# Editing a minibinder against dihydrofolate reductase

The target is dihydrofolate reductase from an uncultured bacterium.

Target sequence: MPEIIESEIVKPEIIGIAAVAANGVIGASNDIPWRIPADWQRFKALTMGNVLIMGRKTFESIGKPLPGRTSIVVTRNTSVEIEGAMVVHSLEDALAEARKIEASEVFIIGGGELYTQAQHLADRLYVTEVHSAFEGDTYFAIEDPTTWTENKRVHHGTDERHIFPFDFVDYFRQE

Starting minibinder: SVLDEFRKDLEELEELADDSKNFEELKKEAKKVEKKFERVEKEAKKLGIDEKEIKRVRDELDEILFQGLFIN

A model of the two together, with the target as the first chain:
Amino acid sequence: MPEIIESEIVKPEIIGIAAVAANGVIGASNDIPWRIPADWQRFKALTMGNVLIMGRKTFESIGKPLPGRTSIVVTRNTSVEIEGAMVVHSLEDALAEARKIEASEVFIIGGGELYTQAQHLADRLYVTEVHSAFEGDTYFAIEDPTTWTENKRVHHGTDERHIFPFDFVDYFRQE
Amino acid sequence: SVLDEFRKDLEELEELADDSKNFEELKKEAKKVEKKFERVEKEAKKLGIDEKEIKRVRDELDEILFQGLFIN
Repeated sequence: MPEIIESEIVKPEIIGIAAVAANGVIGASNDIPWRIPADWQRFKALTMGNVLIMGRKTFESIGKPLPGRTSIVVTRNTSVEIEGAMVVHSLEDALAEARKIEASEVFIIGGGELYTQAQHLADRLYVTEVHSAFEGDTYFAIEDPTTWTENKRVHHGTDERHIFPFDFVDYFRQE
Repeated sequence: SVLDEFRKDLEELEELADDSKNFEELKKEAKKVEKKFERVEKEAKKLGIDEKEIKRVRDELDEILFQGLFIN
């Protein structure tokens, strides 16, 4: 038996990570409509040392590559170069680059168009469900809930630093 | 050192970023701190401070700015 390397190369776990309001909003022009410090701490803890895949608008909102993480930016513009980030032109290309660097996990961090594509590929969704409705222009919804199993849900009420209640929810792909 | 004094500004900024009630104040303070860092970075380089240490402080600032500006 020759070496069994291509079919047994560990593929990265593909993880979507998002915070979503009760009405499906994930963003508004220029700003996040809410502030949840615990969500930022969770995002940082989950993503540190890992590959982030994001669209160009999401990258522009951040402004710079996040420290300690490998940024891959998906854009259709073939002339864009970003210092400190890898630029690719499709989600499939982003995943191929993640495999080349042998990443064990990759995080898709937005925006809405990329989340829509990613739902068909992701193994897990880490969703922060903010229990309030907000006005916004960008949305996320699980297109087919029957393909996802809720693995874990942790509820957080309001406190001196959190004026909206929220849940951290881990969804695993069924099948 | 000039970096040590700047780290105090970072601590204050991080406290603002860690409180959901202070978003507008955070935006204003972040602009001031970022502008101040431009001067601090130039001064630290002129003083011969280790580039690795300057980078660590820059990374801390960038992380706090992202926390305050994160969307999607």

Every structure and outcome here is a computed view of the interface, and none is a laboratory measurement.

Variant 1. K21R, in the loop after the binder's first helix, leaves predicted binding about the same. Lys21 rests against target Ile163, whereas the arginine hydrogen-bonds to the backbone of target Glu160. Both side chains are long and positive, and the exchange of contacts seems an even trade. The starting sequence remains the working design.

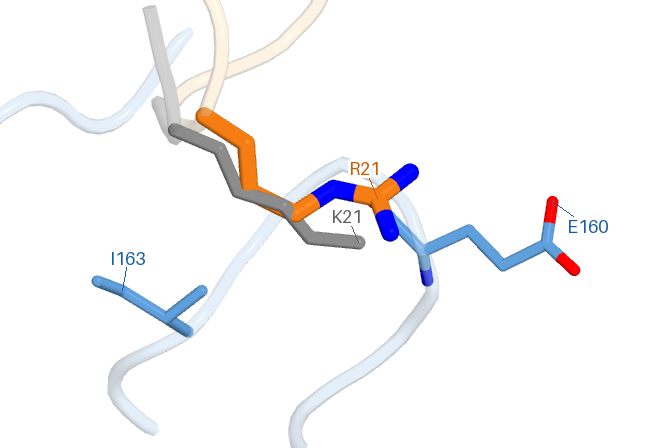
K21R beside target Glu160 and Ile163, with the old side chain in gray, the new one in orange and the target's residues in blue. Throughout, dashed lines are the polar contacts of just the one model drawn; the text follows the consensus of the predictions, so the two can differ.

Variant 2. L26Y in helix 2, with D62Q and E63M in helix 3, gives a poorer predicted binder. Leu26 only grazes target Arg35, but binder Asp62 forms a salt bridge with target Lys64 and touches Pro67. Binder Glu63 pairs with target Arg69 while lying against Trp40 and Lys44. The variant cannot be placed reliably. Removing negative charge opposite a positive patch is a plausible cause, though no single edit can be blamed, and all are dropped.

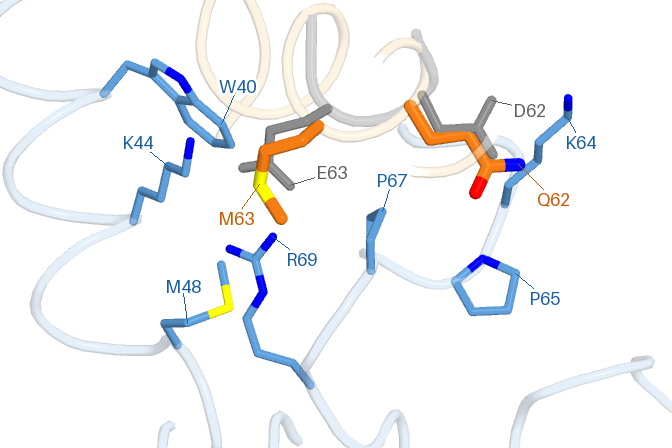
E63M and D62Q, laid onto the earlier design's pose, near target Trp40, Lys44, Lys64, Pro67 and Arg69.

Variant 3. With D19N, in the loop after helix 1, the design is neither a better nor a poorer predicted binder. Asp19 sits at the fringe of target Pro37, Glu160 and Arg161, and the asparagine's position is uncertain. The charge appears to matter little here, and the edit is not kept.

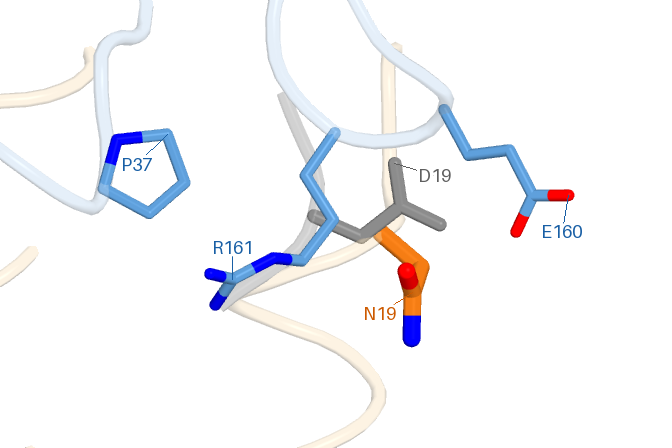
D19N near target Pro37, Glu160 and Arg161.

Variant 4. N72Q, at the binder's C-terminus, yields a comparable predicted binder. Asn72 brushes target Ile26, Gly27, Ile32, Ile109 and Tyr115. Glutamine offers the same amide on a longer arm, but its contacts cannot be assigned with confidence. The working design is unchanged.

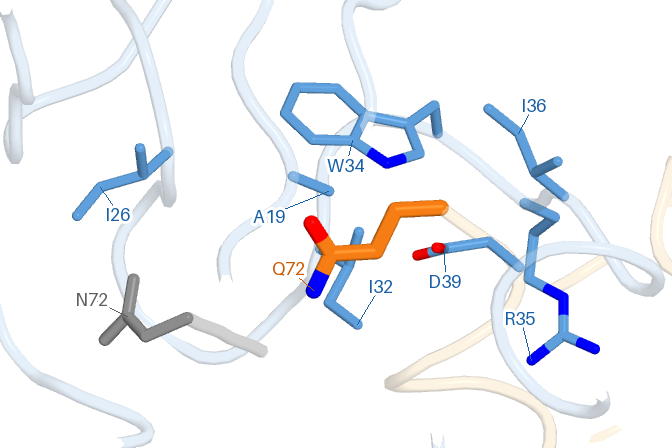
N72Q, laid onto the earlier design's pose, among target residues including Ile26, Ile32, Trp34 and Asp39.

Variant 5. G68A, late in helix 3, makes no clear difference to predicted binding. The backbone of Gly68 hydrogen-bonds to target Arg35, while the alanine holds no consistent contact. Alanine generally suits a helix better than glycine, which might offset the lost bond. The variant is set aside.

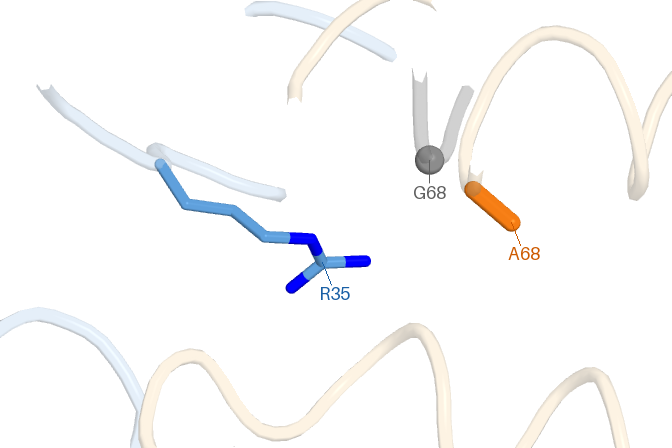
G68A beside target Arg35.

Variant 6. I71Y, in the binder's C-terminal tail, produces about as good a predicted binder as the working design. Ile71 leans on target Ser61, and the tyrosine instead meets target Trp40 and Phe43. Aromatic neighbours are reasonable company for a ring, but the change of partners brings no evident gain, so isoleucine stays.

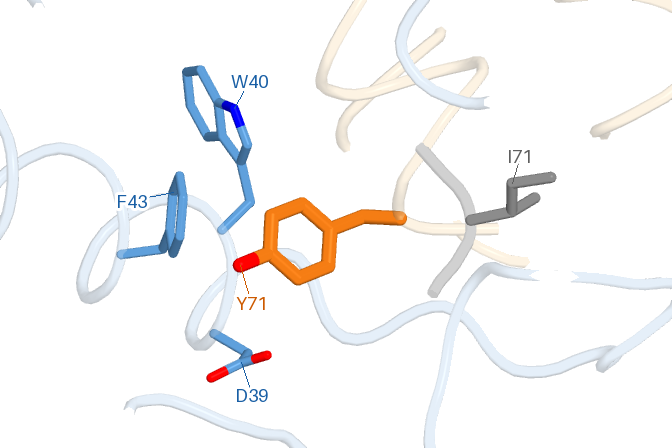
I71Y with target Asp39, Trp40 and Phe43, the old binder laid onto the new pose.

Variant 7. E63D, in helix 3, makes the design a poorer predicted binder. Glu63 lies along target Trp40 and Lys44 and reaches Arg69, whereas the aspartate version has no dependable placement. The edit keeps the charge and shortens the side chain by a methylene group, which suggests that the acid needs glutamate's reach. Glu63 is retained.

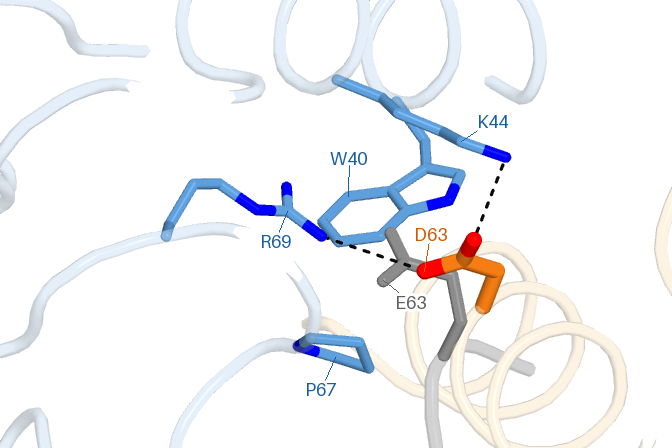
E63D facing target Trp40, Lys44, Pro67 and Arg69.

Variant 8. F70Y, in the tail, leaves predicted binding roughly level. Phe70 sits against target Phe43, and the tyrosine finds no lasting partner. Since losing that contact costs so little, the ring may not be contributing much. The edit is not carried forward.

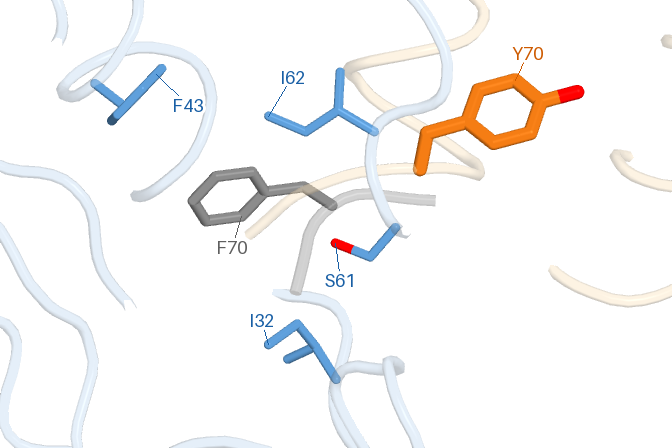
F70Y near target Ile32, Phe43, Ser61 and Ile62.

Variant 9. G68A and L69K at the end of helix 3, together with N72Q in the tail, give a better predicted binder. Binder position 68 trades its backbone hydrogen bond to target Arg35 for a light touch. Leu69 skims target Ile32 and Arg35, while the new lysine skims Asp31. Binder Gln72 lies loosely by target Ala18, Ala19, Ile32, Asp39 and Phe43, and elsewhere binder Asp19 comes to rest on target Arg161. These faint contacts do not explain the gain well. G68A and N72Q are each neutral alone, so the cause may be the lysine, whose charge suits a nearby aspartate, or the combination. All three edits enter the working design.

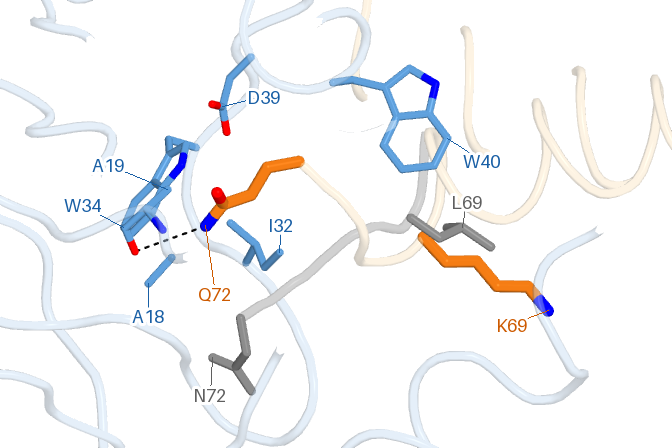
N72Q and L69K near target Ala18, Ala19, Ile32, Trp34, Asp39 and Trp40, the old binder laid onto the new pose.

Variant 10. E63Y, in helix 3, results in a far poorer predicted binder. Glu63 has its salt bridge to target Arg69 and its seat on Trp40 and Lys44, but no trustworthy arrangement emerges with tyrosine. A bulky neutral ring cannot replace the charge pairing and may also crowd the site. The edit is discarded.

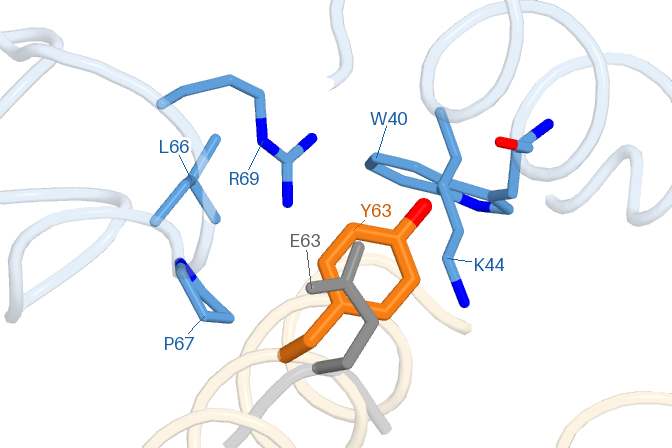
E63Y with target Trp40, Lys44, Leu66, Pro67 and Arg69.

Variant 11. K21R, now made in the first loop of the updated working design, again gives an equivalent predicted binder. Here Lys21 already hydrogen-bonds to the backbone of target Glu160 and touches Ile163, and arginine does the same. Either long, basic side chain apparently serves, and lysine stays.

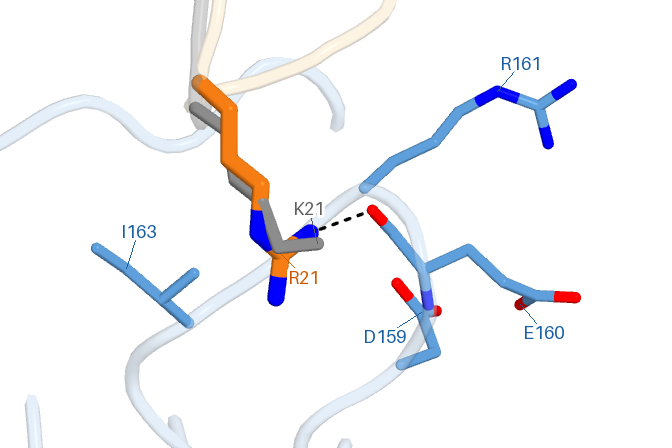
K21R beside target Asp159, Glu160, Arg161 and Ile163.

Variant 12. F70G, just past helix 3, makes a far better predicted binder. In the working design Phe70 only grazes target Asp31, Ile32 and Ile62, and glycine is similarly peripheral to Ile32, Arg35, Ser61 and Ile62. The gains appear in its neighbours: the backbones of binder Ala68 and Lys69 now hydrogen-bond to target Arg35, and binder Gln72 bonds to the backbone of target Asn30. Removing an underused ring and freeing the backbone probably lets the helix end and tail settle against the target. F70G joins the working design.

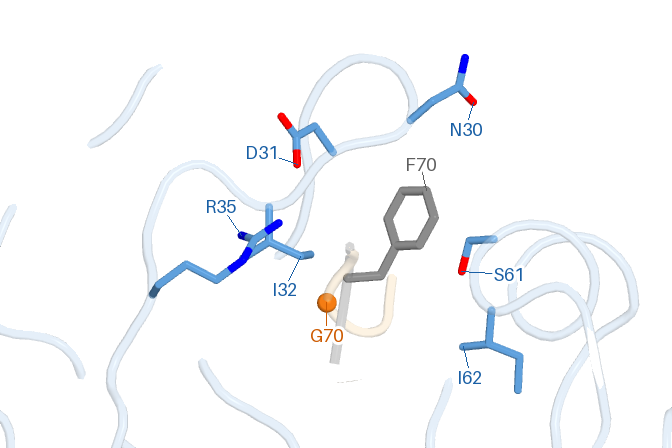
F70G among target Asn30, Asp31, Ile32, Arg35, Ser61 and Ile62.

Variant 13. After K69Y, at the end of helix 3, the design is a poorer predicted binder. Binder Lys69 lies against target Ile62 and bonds through its backbone to Arg35, whereas tyrosine merely brushes target Asp31, Arg35 and Ser61. Binder Gln72 also loses its bond to the backbone of target Asn30. The stiff ring seems to fit less well than a flexible chain, unsettling the tail too. Lysine is kept.

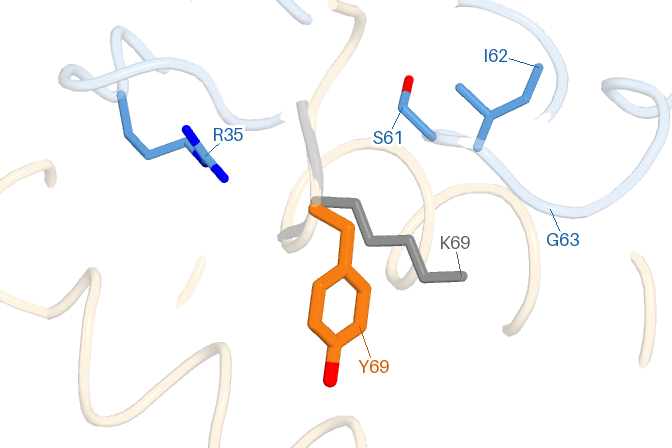
K69Y near target Arg35, Ser61, Ile62 and Gly63.

Variant 14. Combining E63I, Q67W and A68E in helix 3 produces a much poorer predicted binder. Before the edits, binder Glu63 engages target Lys44 and Arg69, binder Gln67 rests on target Trp40, and the backbones of Gln67 and Ala68 bond to target Arg35. Afterwards the binding geometry is uncertain. Losing the glutamate could account for much of this, given the earlier single edits, but the other changes may contribute. None is adopted.

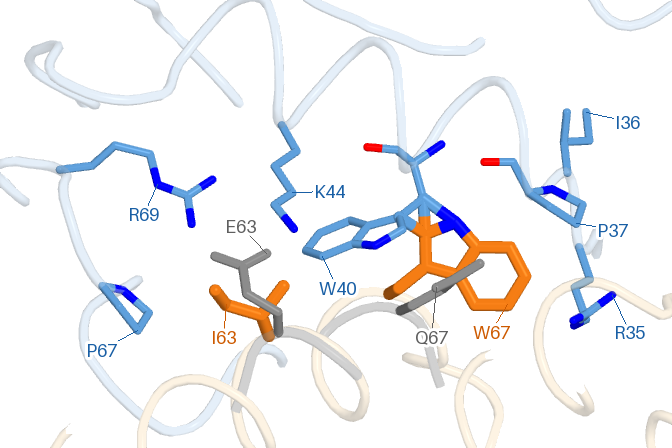
Q67W and E63I with target residues including Arg35, Trp40, Lys44 and Arg69.

Variant 15. F66L and Q67R in helix 3, plus Q72E in the tail, give a far poorer predicted binder. Binder Phe66 nestles among target Ile62, Pro65, Leu66 and Pro67, and binder Gln67 meets target Arg35 and Trp40. Binder Gln72 lies along target Asn30, Asp31 and Ile32, with hydrogen bonds to that loop's backbone and to Thr58. The replacements cannot be located with confidence. Charge repulsion is one possibility, with arginine introduced near target Arg35 and glutamate near target Asp31, but the edits' effects cannot be separated. The working design stands.

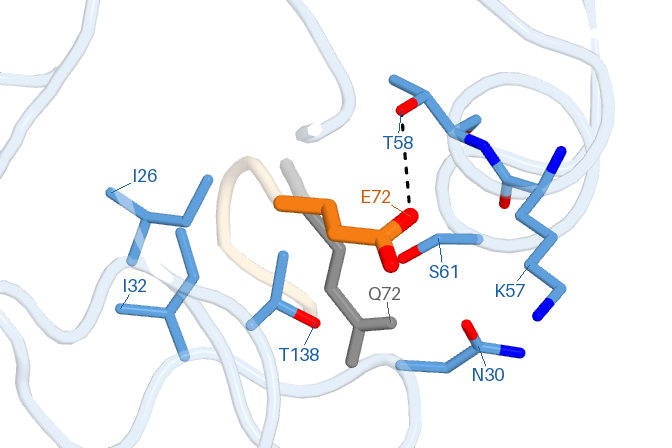
Q72E among target residues including Asn30, Ile32, Lys57, Thr58 and Ser61.

Variant 16. F66A, in helix 3, yields a better predicted binder. The phenylalanine's contacts with target Ile62, Pro65, Leu66 and Pro67 give way to an alanine against Trp40. Meanwhile binder Glu34 gains a salt bridge with target Lys64, binder Glu63 a hydrogen bond to target Trp40, and the backbone of binder Gln72 a bond to target Ser61. Although the ring looks well packed, it may hold the surfaces in an arrangement that prevents these polar contacts. F66A is carried forward.

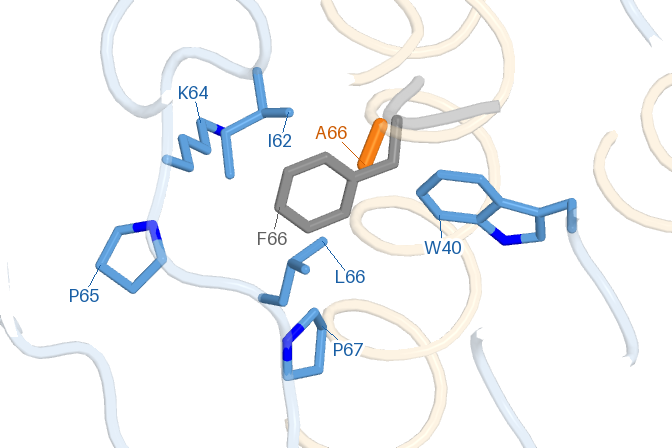
F66A with target Trp40, Ile62, Lys64, Pro65, Leu66 and Pro67.

Variant 17. With D62Y, E63W and K69W, all in helix 3, the design becomes a much poorer predicted binder. Binder Asp62 and Glu63 form salt bridges with target Lys64 and Arg69 respectively, and binder Lys69 contacts target Arg35 and Ile62. No reliable pose is found for the aromatic replacements. Lost charge pairing and added bulk are both likely costs, though each edit's share is unknown. All are dropped.

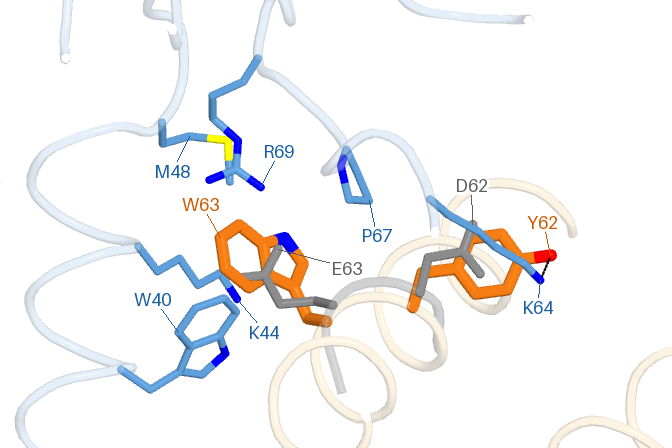
E63W and D62Y facing target Trp40, Lys44, Met48, Lys64, Pro67 and Arg69.

Variant 18. D19N, in the first loop of the current working design, leaves predicted binding essentially unchanged. Where Asp19 only skirts target Pro37, Glu160 and Arg161, asparagine hydrogen-bonds to the Glu160 backbone and rests on Arg161. Binder Lys21 loses its own bond to that backbone, however, so gain and loss may cancel. Aspartate stays.

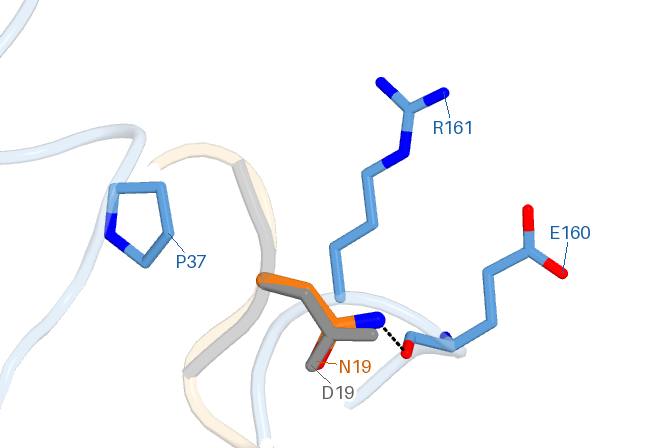
D19N beside target Pro37, Glu160 and Arg161.

The best design overall is variant 16, which carries F66A, G68A, L69K, F70G and N72Q. It is a far better predicted binder than the start, and its interface is modelled with confidence.

Final sequence: SVLDEFRKDLEELEELADDSKNFEELKKEAKKVEKKFERVEKEAKKLGIDEKEIKRVRDELDEILAQAKGIQ

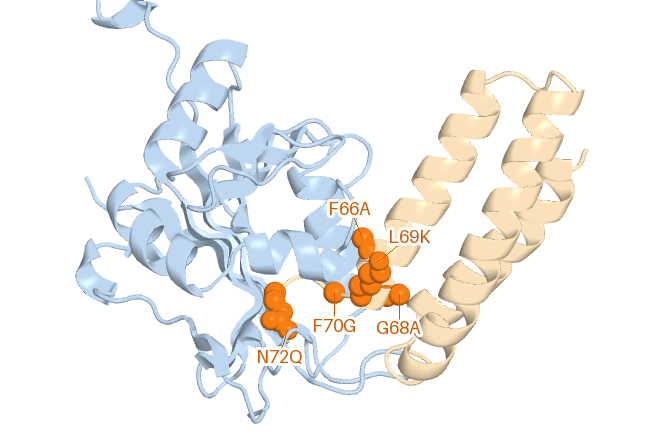
The whole final complex, with the target in pale blue, the binder in pale orange and the side chains that differ from the start as orange spheres.

Against this target, the predictions favor acidic side chains facing the target's Lys64 and Arg69. The clearest case is binder Glu63, which pairs with target Arg69, hydrogen-bonds to Trp40 and lies on Lys44. Every variant that replaces it is a poorer predicted binder, even with aspartate. Binder Asp62 and Glu34 pair with target Lys64, although neither is tested alone.

Near the binder's C-terminus, the predictions favor small or flexible residues: alanine at 66 against target Trp40, lysine over tyrosine at 69, and glycine at 70. These appear to let the backbone at 68 and 69 bond to target Arg35 and the tail settle into place. There, the binder's hydrophobic Ile71 meets target Trp40, Phe43, Ile62 and Ile109, and its neutral, polar Gln72 hydrogen-bonds to target Asn30, Asp31, Thr58 and Ser61.

The binder's first loop, beside target Glu160, Arg161 and Ile163, accepts conservative edits at 19 and 21 without predicted benefit. What the predictions argue against is shortening or neutralizing binder Glu63 and placing aromatic rings at binder positions 66, 69 or 70, where a large side chain seems to cost its neighbours more than it adds.